# A nanobody against a Thiocapsa phosphopantetheine-binding protein

This site mixes exposed hydrophobic side chains with acidic ones, on a helical surface beside a glycine-rich loop. A binder has to cover the greasy parts without stranding carboxylates or backbone groups away from water. The target is a phosphopantetheine-binding protein from an unclassified Thiocapsa, and the binder is a 120-residue nanobody.

Target sequence: MFDDIEETLRDIISKSLKVDKDLIQKDSSLEDWGGDSLDFIETLFAIETQFDIGLPDVGGGRDLNFEKLANMVREQVAKRS

Starting nanobody: QVQLQESGGGLVQAGGSLRLSCAASGSGVYALEWGWYRQAPGKQRELLASISFDGSTNYADSVKDRFTISRDNAKNTVYLQINSLKPEDTAVYYCNSERVDRGGDIYNYWGQGTQVTVSS

Predicted structure:
């Protein structure tokens, strides 16, 4: 039905950046969600806290979209176990 | 805390190329910006190239046609491709990263440097 990680990520991004969940599509990125670099980095720390993980460096360029972020989170959650 | 380690320096003939790398280790901070600097004996350290969180790059006029900064975020690594090297490029090359921690505090981290020597 839903990917719990993806749904949780959309909630975090939506709350942290004050962006409509409908804009947080697989191919969307920080450029589409608004906010500045510091706002997004704070969002990354919130994600790390939510899932009890560490993420590698993350850039705000077009190379990072929601799908890639979700995959990174899934990978780190899997390693935690 | 974060540690930066440069590599890829060495002795090269004029006209040659090198690729410098700078790897970050440690956790709890994210990069707002990476920069490459150099310092020749008796001179001030000068900024050569930077890359921001959003991927925007900036270059000193003296090197913008020959040097290219790039990054691999998954490896916590930044690169400097230095082409068409001249004896005047001889210097210690340093990596810098401006990073923000969980509390919102901003820190600057420096590597120890890698020597680039260009022979004529």
């Amino acid at each position: 039905m839903f990917d719990d990680i993806e749904e949780t990520l959309r909630d975090i991004i939506s709350k942290s950046l004050k962006v409509d969940k409908d804009l947080i599509q697989k191919d969307s990125s920080l450029e589409d969600w608004g906010g500045d670099s510091l706002d997004f980095i704070e969002t990354l720390f919130a994600i790390e806290t939510q899932f009890d993980i560490g993420l590698p460096d993350v850039g705000g360029g077009r190379d990072l979209n929601f799908e890639k972020l979700a995959n990174m989170v899934r990978e780190q959650v899997a390693k935690r176990s | 805390q974060v540690q930066l380690q440069e590599s890829g320096g060495g002795l090269v003939q004029a006209g040659g190329s090198l690729r410098l790398s700078c790897a970050a280790s440690g956790s709890g901070v994210y990069a707002l910006e990476w920069g490459w600097y150099r310092q020749a004996p008796g001179k001030q350290r000068e900024l050569l190239a930077s890359i921001s969180f959003d991927g925007s790059t900036n270059y000193a006029d003296s090197v913008k046609d020959r040097f290219t900064i790039s990054r691999d975020n998954a490896k916590n690594t930044v690169y400097l491709q230095i082409n068409s090297l001249k004896p005047e490029d001889t210097a210690v090359y340093y990596c810098n990263s401006e990073r923000v921690d969980r509390g919102g505090d901003i820190y600057n981290y420096w590597g120890q440097g890698t020597q680039v020597t260009v022979s004529s």

All structures and binding effects here are computed, not measured. Numbering is sequential along each chain and follows no antibody scheme. Residues belong to the binder unless marked as the target's. Each variant is made from the parent sequence, the best design up to that point.

## The aromatic contacts and their neighbors

In p.Tyr30Val + p.Phe53Arg, two aromatics are replaced. Tyr30 in CDR1 lies against target Ile41, Leu44, Phe45, Leu55 and Asp57 and hydrogen-bonds to target Glu48. Phe53 in CDR2 nestles among target Ser37, Phe40, Ile41 and Val58 to Gly60, with a backbone hydrogen bond to that last glycine. Judged against the parent sequence, the pair confers greatly diminished predicted binding. No reliable binding pose emerges, perhaps because valine is too short and arginine brings charge into a hydrophobic patch.

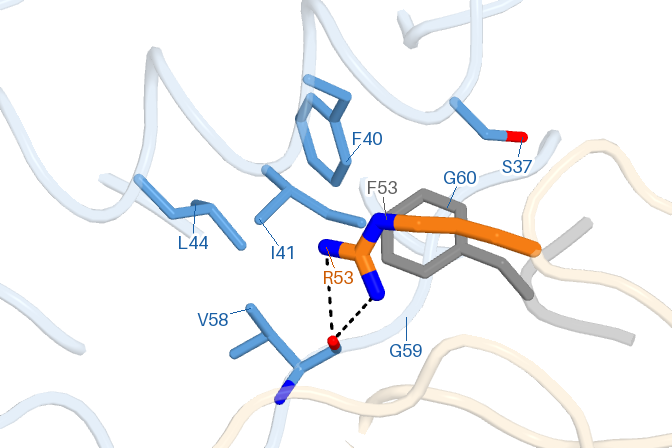
Close-up of p.Phe53Arg, with the old side chain gray, the new one orange and target residues, including Phe40, Ile41 and Val58, blue. Throughout, dashed lines are the polar contacts of just the one model drawn; the text follows the consensus of the predictions, so the two can differ.

The variant p.Phe53Leu + p.Arg102Thr replaces the same ring and a CDR3 arginine that contacts target Phe45 and Thr49 and forms a salt bridge with target Glu48. It makes predicted binding much weaker. The modelled complex is uncertain, and either loss could be responsible.

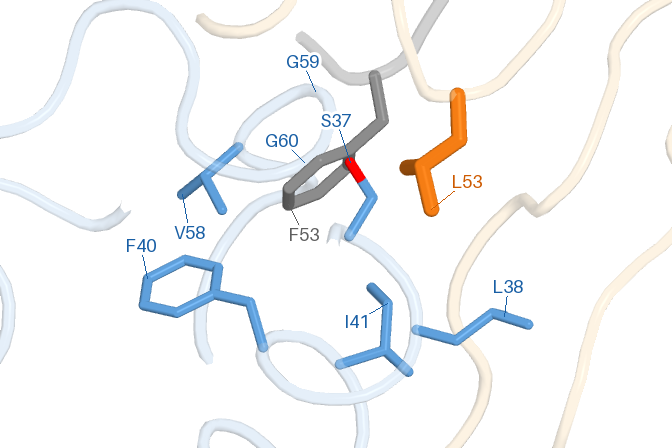
The p.Phe53Leu substitution beside target Ser37, Phe40 and Ile41.

With p.Asp54Ser, the change falls on a CDR2 residue that only grazes target Gly60 and Gly61. Checked in silico, it looks like a wash, and the parent sequence stays. Ser54 also brushes target Ser37, while framework Asn73 loses contact with target Val58. Position 54 seems too peripheral for this swap to matter.

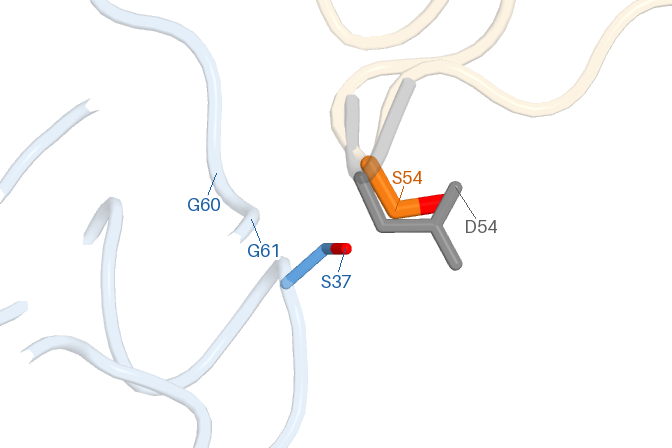
The p.Asp54Ser substitution near target Ser37, Gly60 and Gly61.

The substitution p.Phe53Ile puts a branched aliphatic chain where the ring meets the target's helix and loop. The modelled interface is plausibly far less stable. No dependable pose is found, suggesting that hydrophobicity alone cannot replace the flat ring.

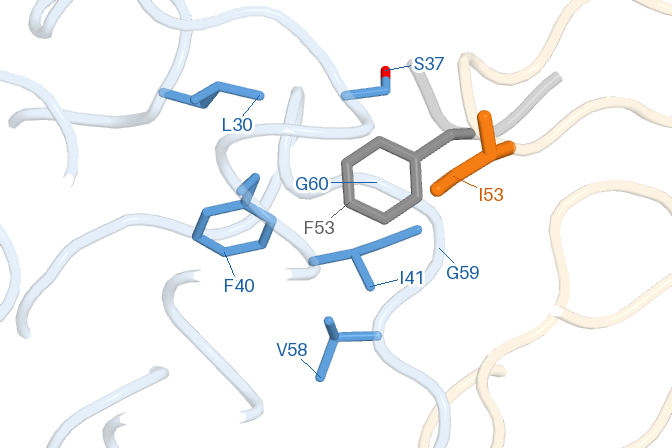
The p.Phe53Ile substitution with target Phe40, Ile41 and Gly59.

In p.Gly28Leu + p.Phe53Asn, a CDR1 glycine that skims target Phe45 gains a side chain, and the ring against target Phe40 becomes an amide. Relative to the parent sequence, this confers sharply diminished computed binding. The binder cannot be placed reliably. Losing the ring is a likely cause, though Leu28 may contribute.

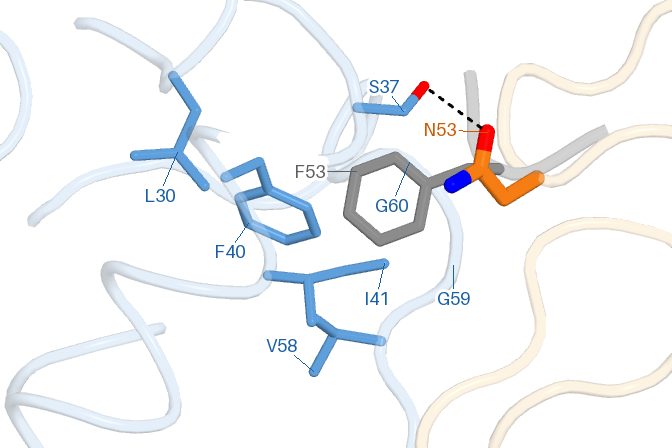
The p.Phe53Asn substitution with target Ser37, Phe40 and Gly60.

## CDR3 and the acidic residues

The variant p.Val100Ala + p.Gly104Lys alters a valine resting on target Leu38 and Ile41 and a glycine with no lasting contact. It makes predicted binding stronger and becomes the parent sequence. Ala100 keeps only target Ile41, while Lys104 forms salt bridges with target Asp39 and Glu42. Arg102 gives up its salt bridge to target Glu48 and its hydrogen bond to the backbone of target Phe45. The new charge pairing may outweigh these losses, but neither substitution is tested alone.

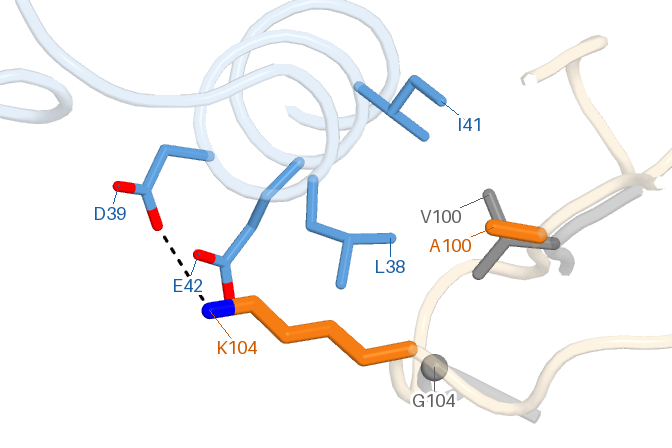
The p.Val100Ala + p.Gly104Lys pair with target Leu38, Asp39, Ile41 and Glu42.

In p.Arg99Trp + p.Arg102Gly, two arginines are exchanged: Arg99 pairs with target Asp57, and Arg102 leans on target Phe45 and hydrogen-bonds to target Thr49. In silico, this looks like a major downgrade. The model yields no trustworthy pose, possibly because both positive charges help hold CDR3 on this acidic surface.

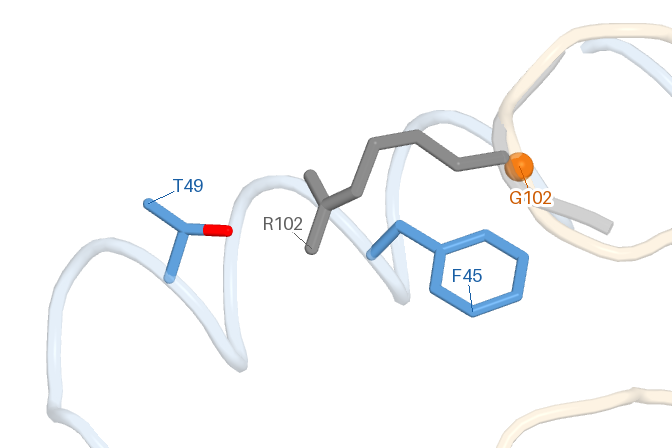
The p.Arg102Gly substitution beside target Phe45 and Thr49.

The variant p.Arg99Phe + p.Arg102Pro replaces the same partners of target Asp57, Phe45 and Thr49. The predicted interface is plausibly much less stable. Phe99 finds no steady partner, and Pro102 keeps only target Phe45. Leu32 gains target Ser37, but Tyr30 loses target Leu55, and Ala31 and Asn76 lose hydrogen bonds to target Asp57. The disruption appears to spread beyond CDR3.

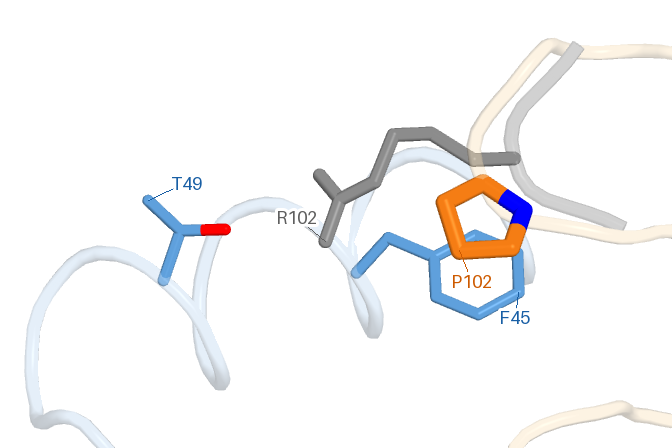
The p.Arg102Pro substitution beside target Phe45 and Thr49.

## Between the target's helix and loop

The substitution p.Phe53Trp enlarges a ring that now touches target Leu30, Ser37, Phe40, Ile41, Gly59 and Gly60. Judged against the parent sequence, it confers diminished predicted binding. Trp53 keeps the backbone hydrogen bond but loses target Ile41 and Gly59, so the indole seems to fit less well in this background.

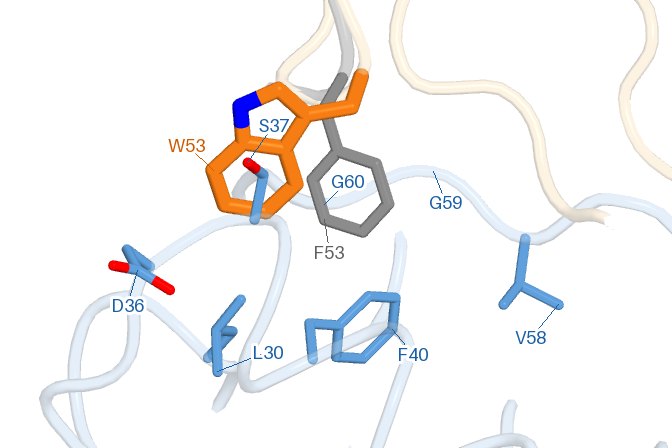
The p.Phe53Trp substitution with target Leu30, Ser37 and Phe40.

With p.Tyr30Glu, an acid replaces the ring that covers target Ile41, Leu44 and Phe45 and bonds to target Glu48. This makes computed binding far weaker. No convincing pose remains, probably because the carboxylate covers little hydrophobic surface and repels target Glu48 and Asp57.

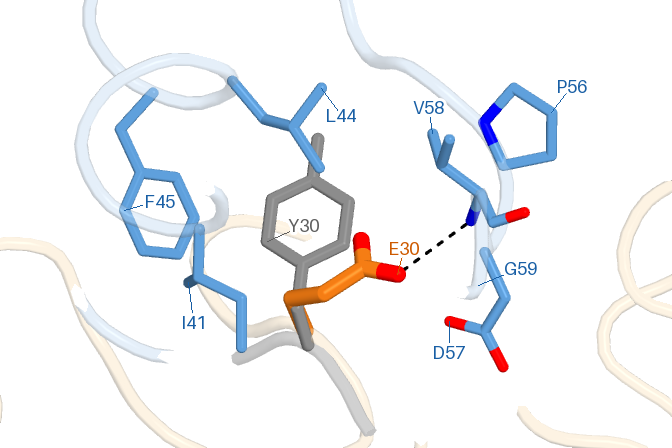
The p.Tyr30Glu substitution with target Ile41, Leu44, Phe45 and Asp57.

The variant p.Tyr30Lys + p.Phe53Trp changes both rings that touch target Ile41. Checked in silico, it looks about even, and is not carried forward. Lys30 lies along target Ile41, Leu44 and Phe45, forms a salt bridge with target Glu48 and hydrogen-bonds to the backbone of target Leu55. Trp53 now reaches target Gly59 and bonds to the backbone of target Val58. Since tryptophan alone fares worse, lysine appears to compensate, directly or by letting the indole settle differently.

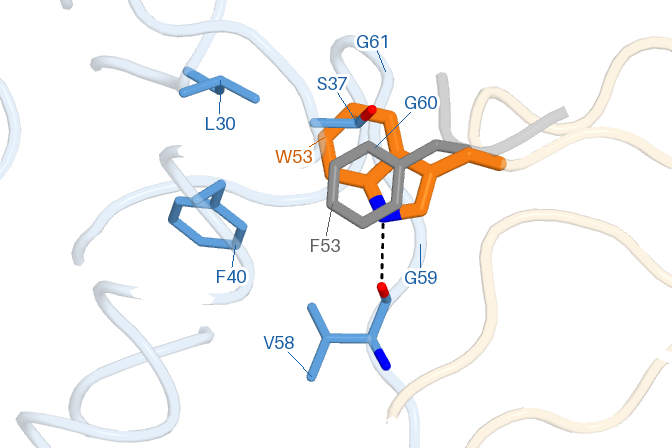
The p.Phe53Trp substitution in this pair, with target Phe40, Val58 and Gly59.

## The CDRs along the helical face

In p.Leu32Ile + p.Asp101Ser, the old CDR1 leucine touches target Leu38 and Ile41, and the CDR3 aspartate only grazes target Phe45. The modelled interface is plausibly more stable, and both substitutions enter the parent sequence. Ile32 keeps only target Leu38, and Ser101 skims target Glu42 and Phe45. Tyr30 gains target Pro56, and the backbones of Gly103 and Lys104 now hydrogen-bond to target Glu42. Removing a negative charge may let CDR3 settle closer, though the two effects are not separated.

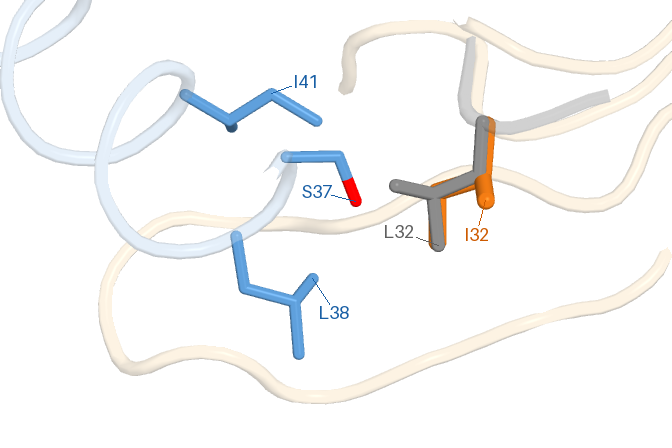
The p.Leu32Ile substitution near target Ser37, Leu38 and Ile41.

The variant p.Phe53Pro + p.Ser101Thr changes the ring against target Phe40 and Ile41 and the serine near target Glu42. Compared with the parent sequence, it confers much poorer predicted binding. Its pose is unresolved. Proline lacks both the aromatic face and a backbone NH, making it the likelier cause.

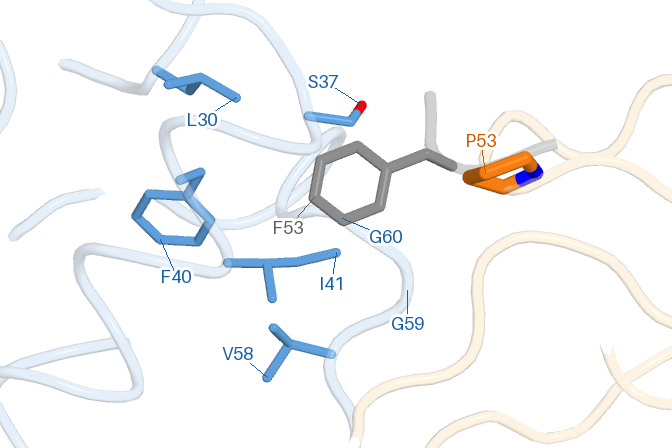
The p.Phe53Pro substitution with target Phe40, Ile41 and Gly60.

The substitution p.Val29Thr introduces a hydroxyl at a CDR1 position that lightly brushes target Phe45 and Asp57. It makes predicted binding stronger and is carried forward. Thr29 touches the same residues just as lightly, so the contacts do not explain the gain.

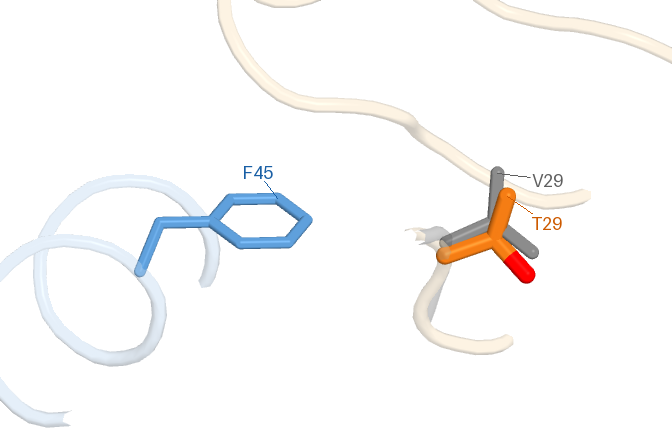
The p.Val29Thr substitution near target Phe45.

In p.Thr29Pro + p.Arg102Tyr, that lightly engaged threonine changes along with the arginine contacting target Phe45 and Thr49. In silico, this looks like a steep downgrade. Pro29 stays peripheral and Phe53 gains target Val58, while Tyr102 keeps target Phe45 but lacks the hydrogen bond to target Thr49. That loss, the missing charge or a stiffened CDR1 could be responsible.

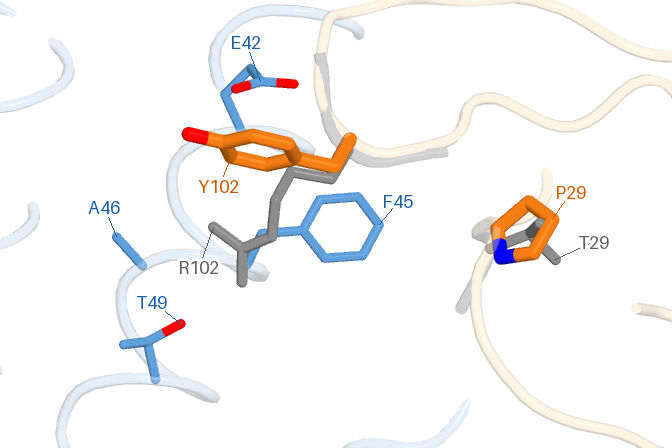
The p.Thr29Pro + p.Arg102Tyr pair with target Glu42, Phe45 and Thr49.

With p.Phe53Val, a small branched residue replaces the ring spanning target Ser37, Phe40, Ile41, Gly59 and Gly60. The computed interface is plausibly far less stable. Val53 retains only target Gly59 and the backbone bond to target Gly60, apparently being too short to reach the helix.

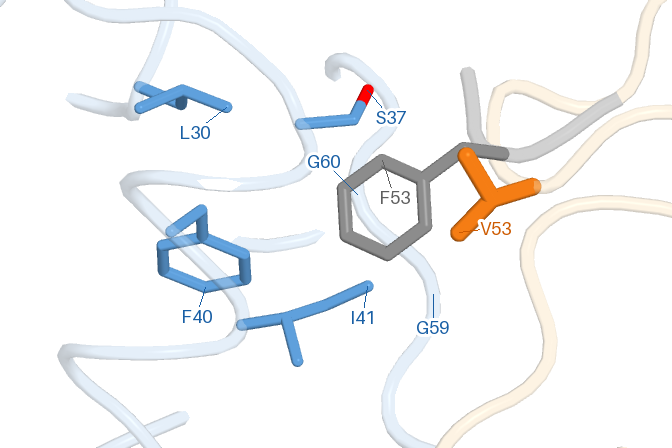
The p.Phe53Val substitution with target Phe40, Ile41, Gly59 and Gly60.

## The whole interface

The best design carries p.Val29Thr + p.Leu32Ile + p.Val100Ala + p.Asp101Ser + p.Gly104Lys. It is predicted to bind far better than the starting nanobody, with a confidently modelled interface.

Final nanobody: QVQLQESGGGLVQAGGSLRLSCAASGSGTYAIEWGWYRQAPGKQRELLASISFDGSTNYADSVKDRFTISRDNAKNTVYLQINSLKPEDTAVYYCNSERASRGKDIYNYWGQGTQVTVSS

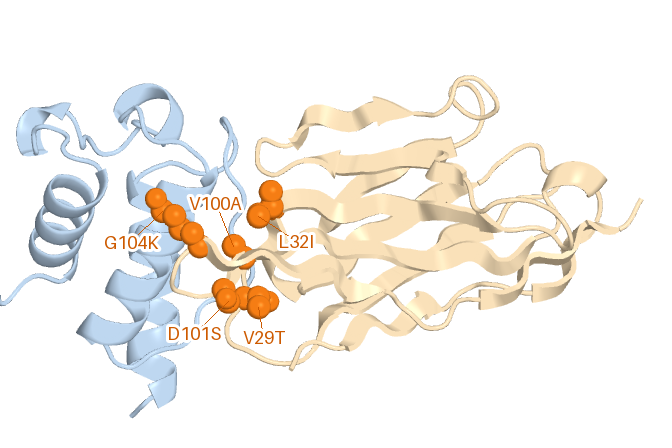
The final complex, with the target pale blue, the binder pale orange and side chains that differ from the start as orange spheres.

The predictions favor hydrophobic anchors at binder positions 53 and 30. Phenylalanine suits position 53, bridging the target's helix and glycine-rich loop. Position 30 favors a side chain that covers hydrophobic surface and offers a polar tip to target Glu48: tyrosine, or lysine when paired with Trp53.

Around these anchors, the predictions favor positive charges and hydrogen-bond donors: Arg99 for target Asp57, Arg102 for target Phe45 and Thr49, and Lys104 with the adjacent backbone for target Asp39 and Glu42. They also favor threonine over valine at position 29. They argue against aliphatic or polar replacements for Phe53, an acid at position 30, and combinations that remove the arginines at 99 or 102.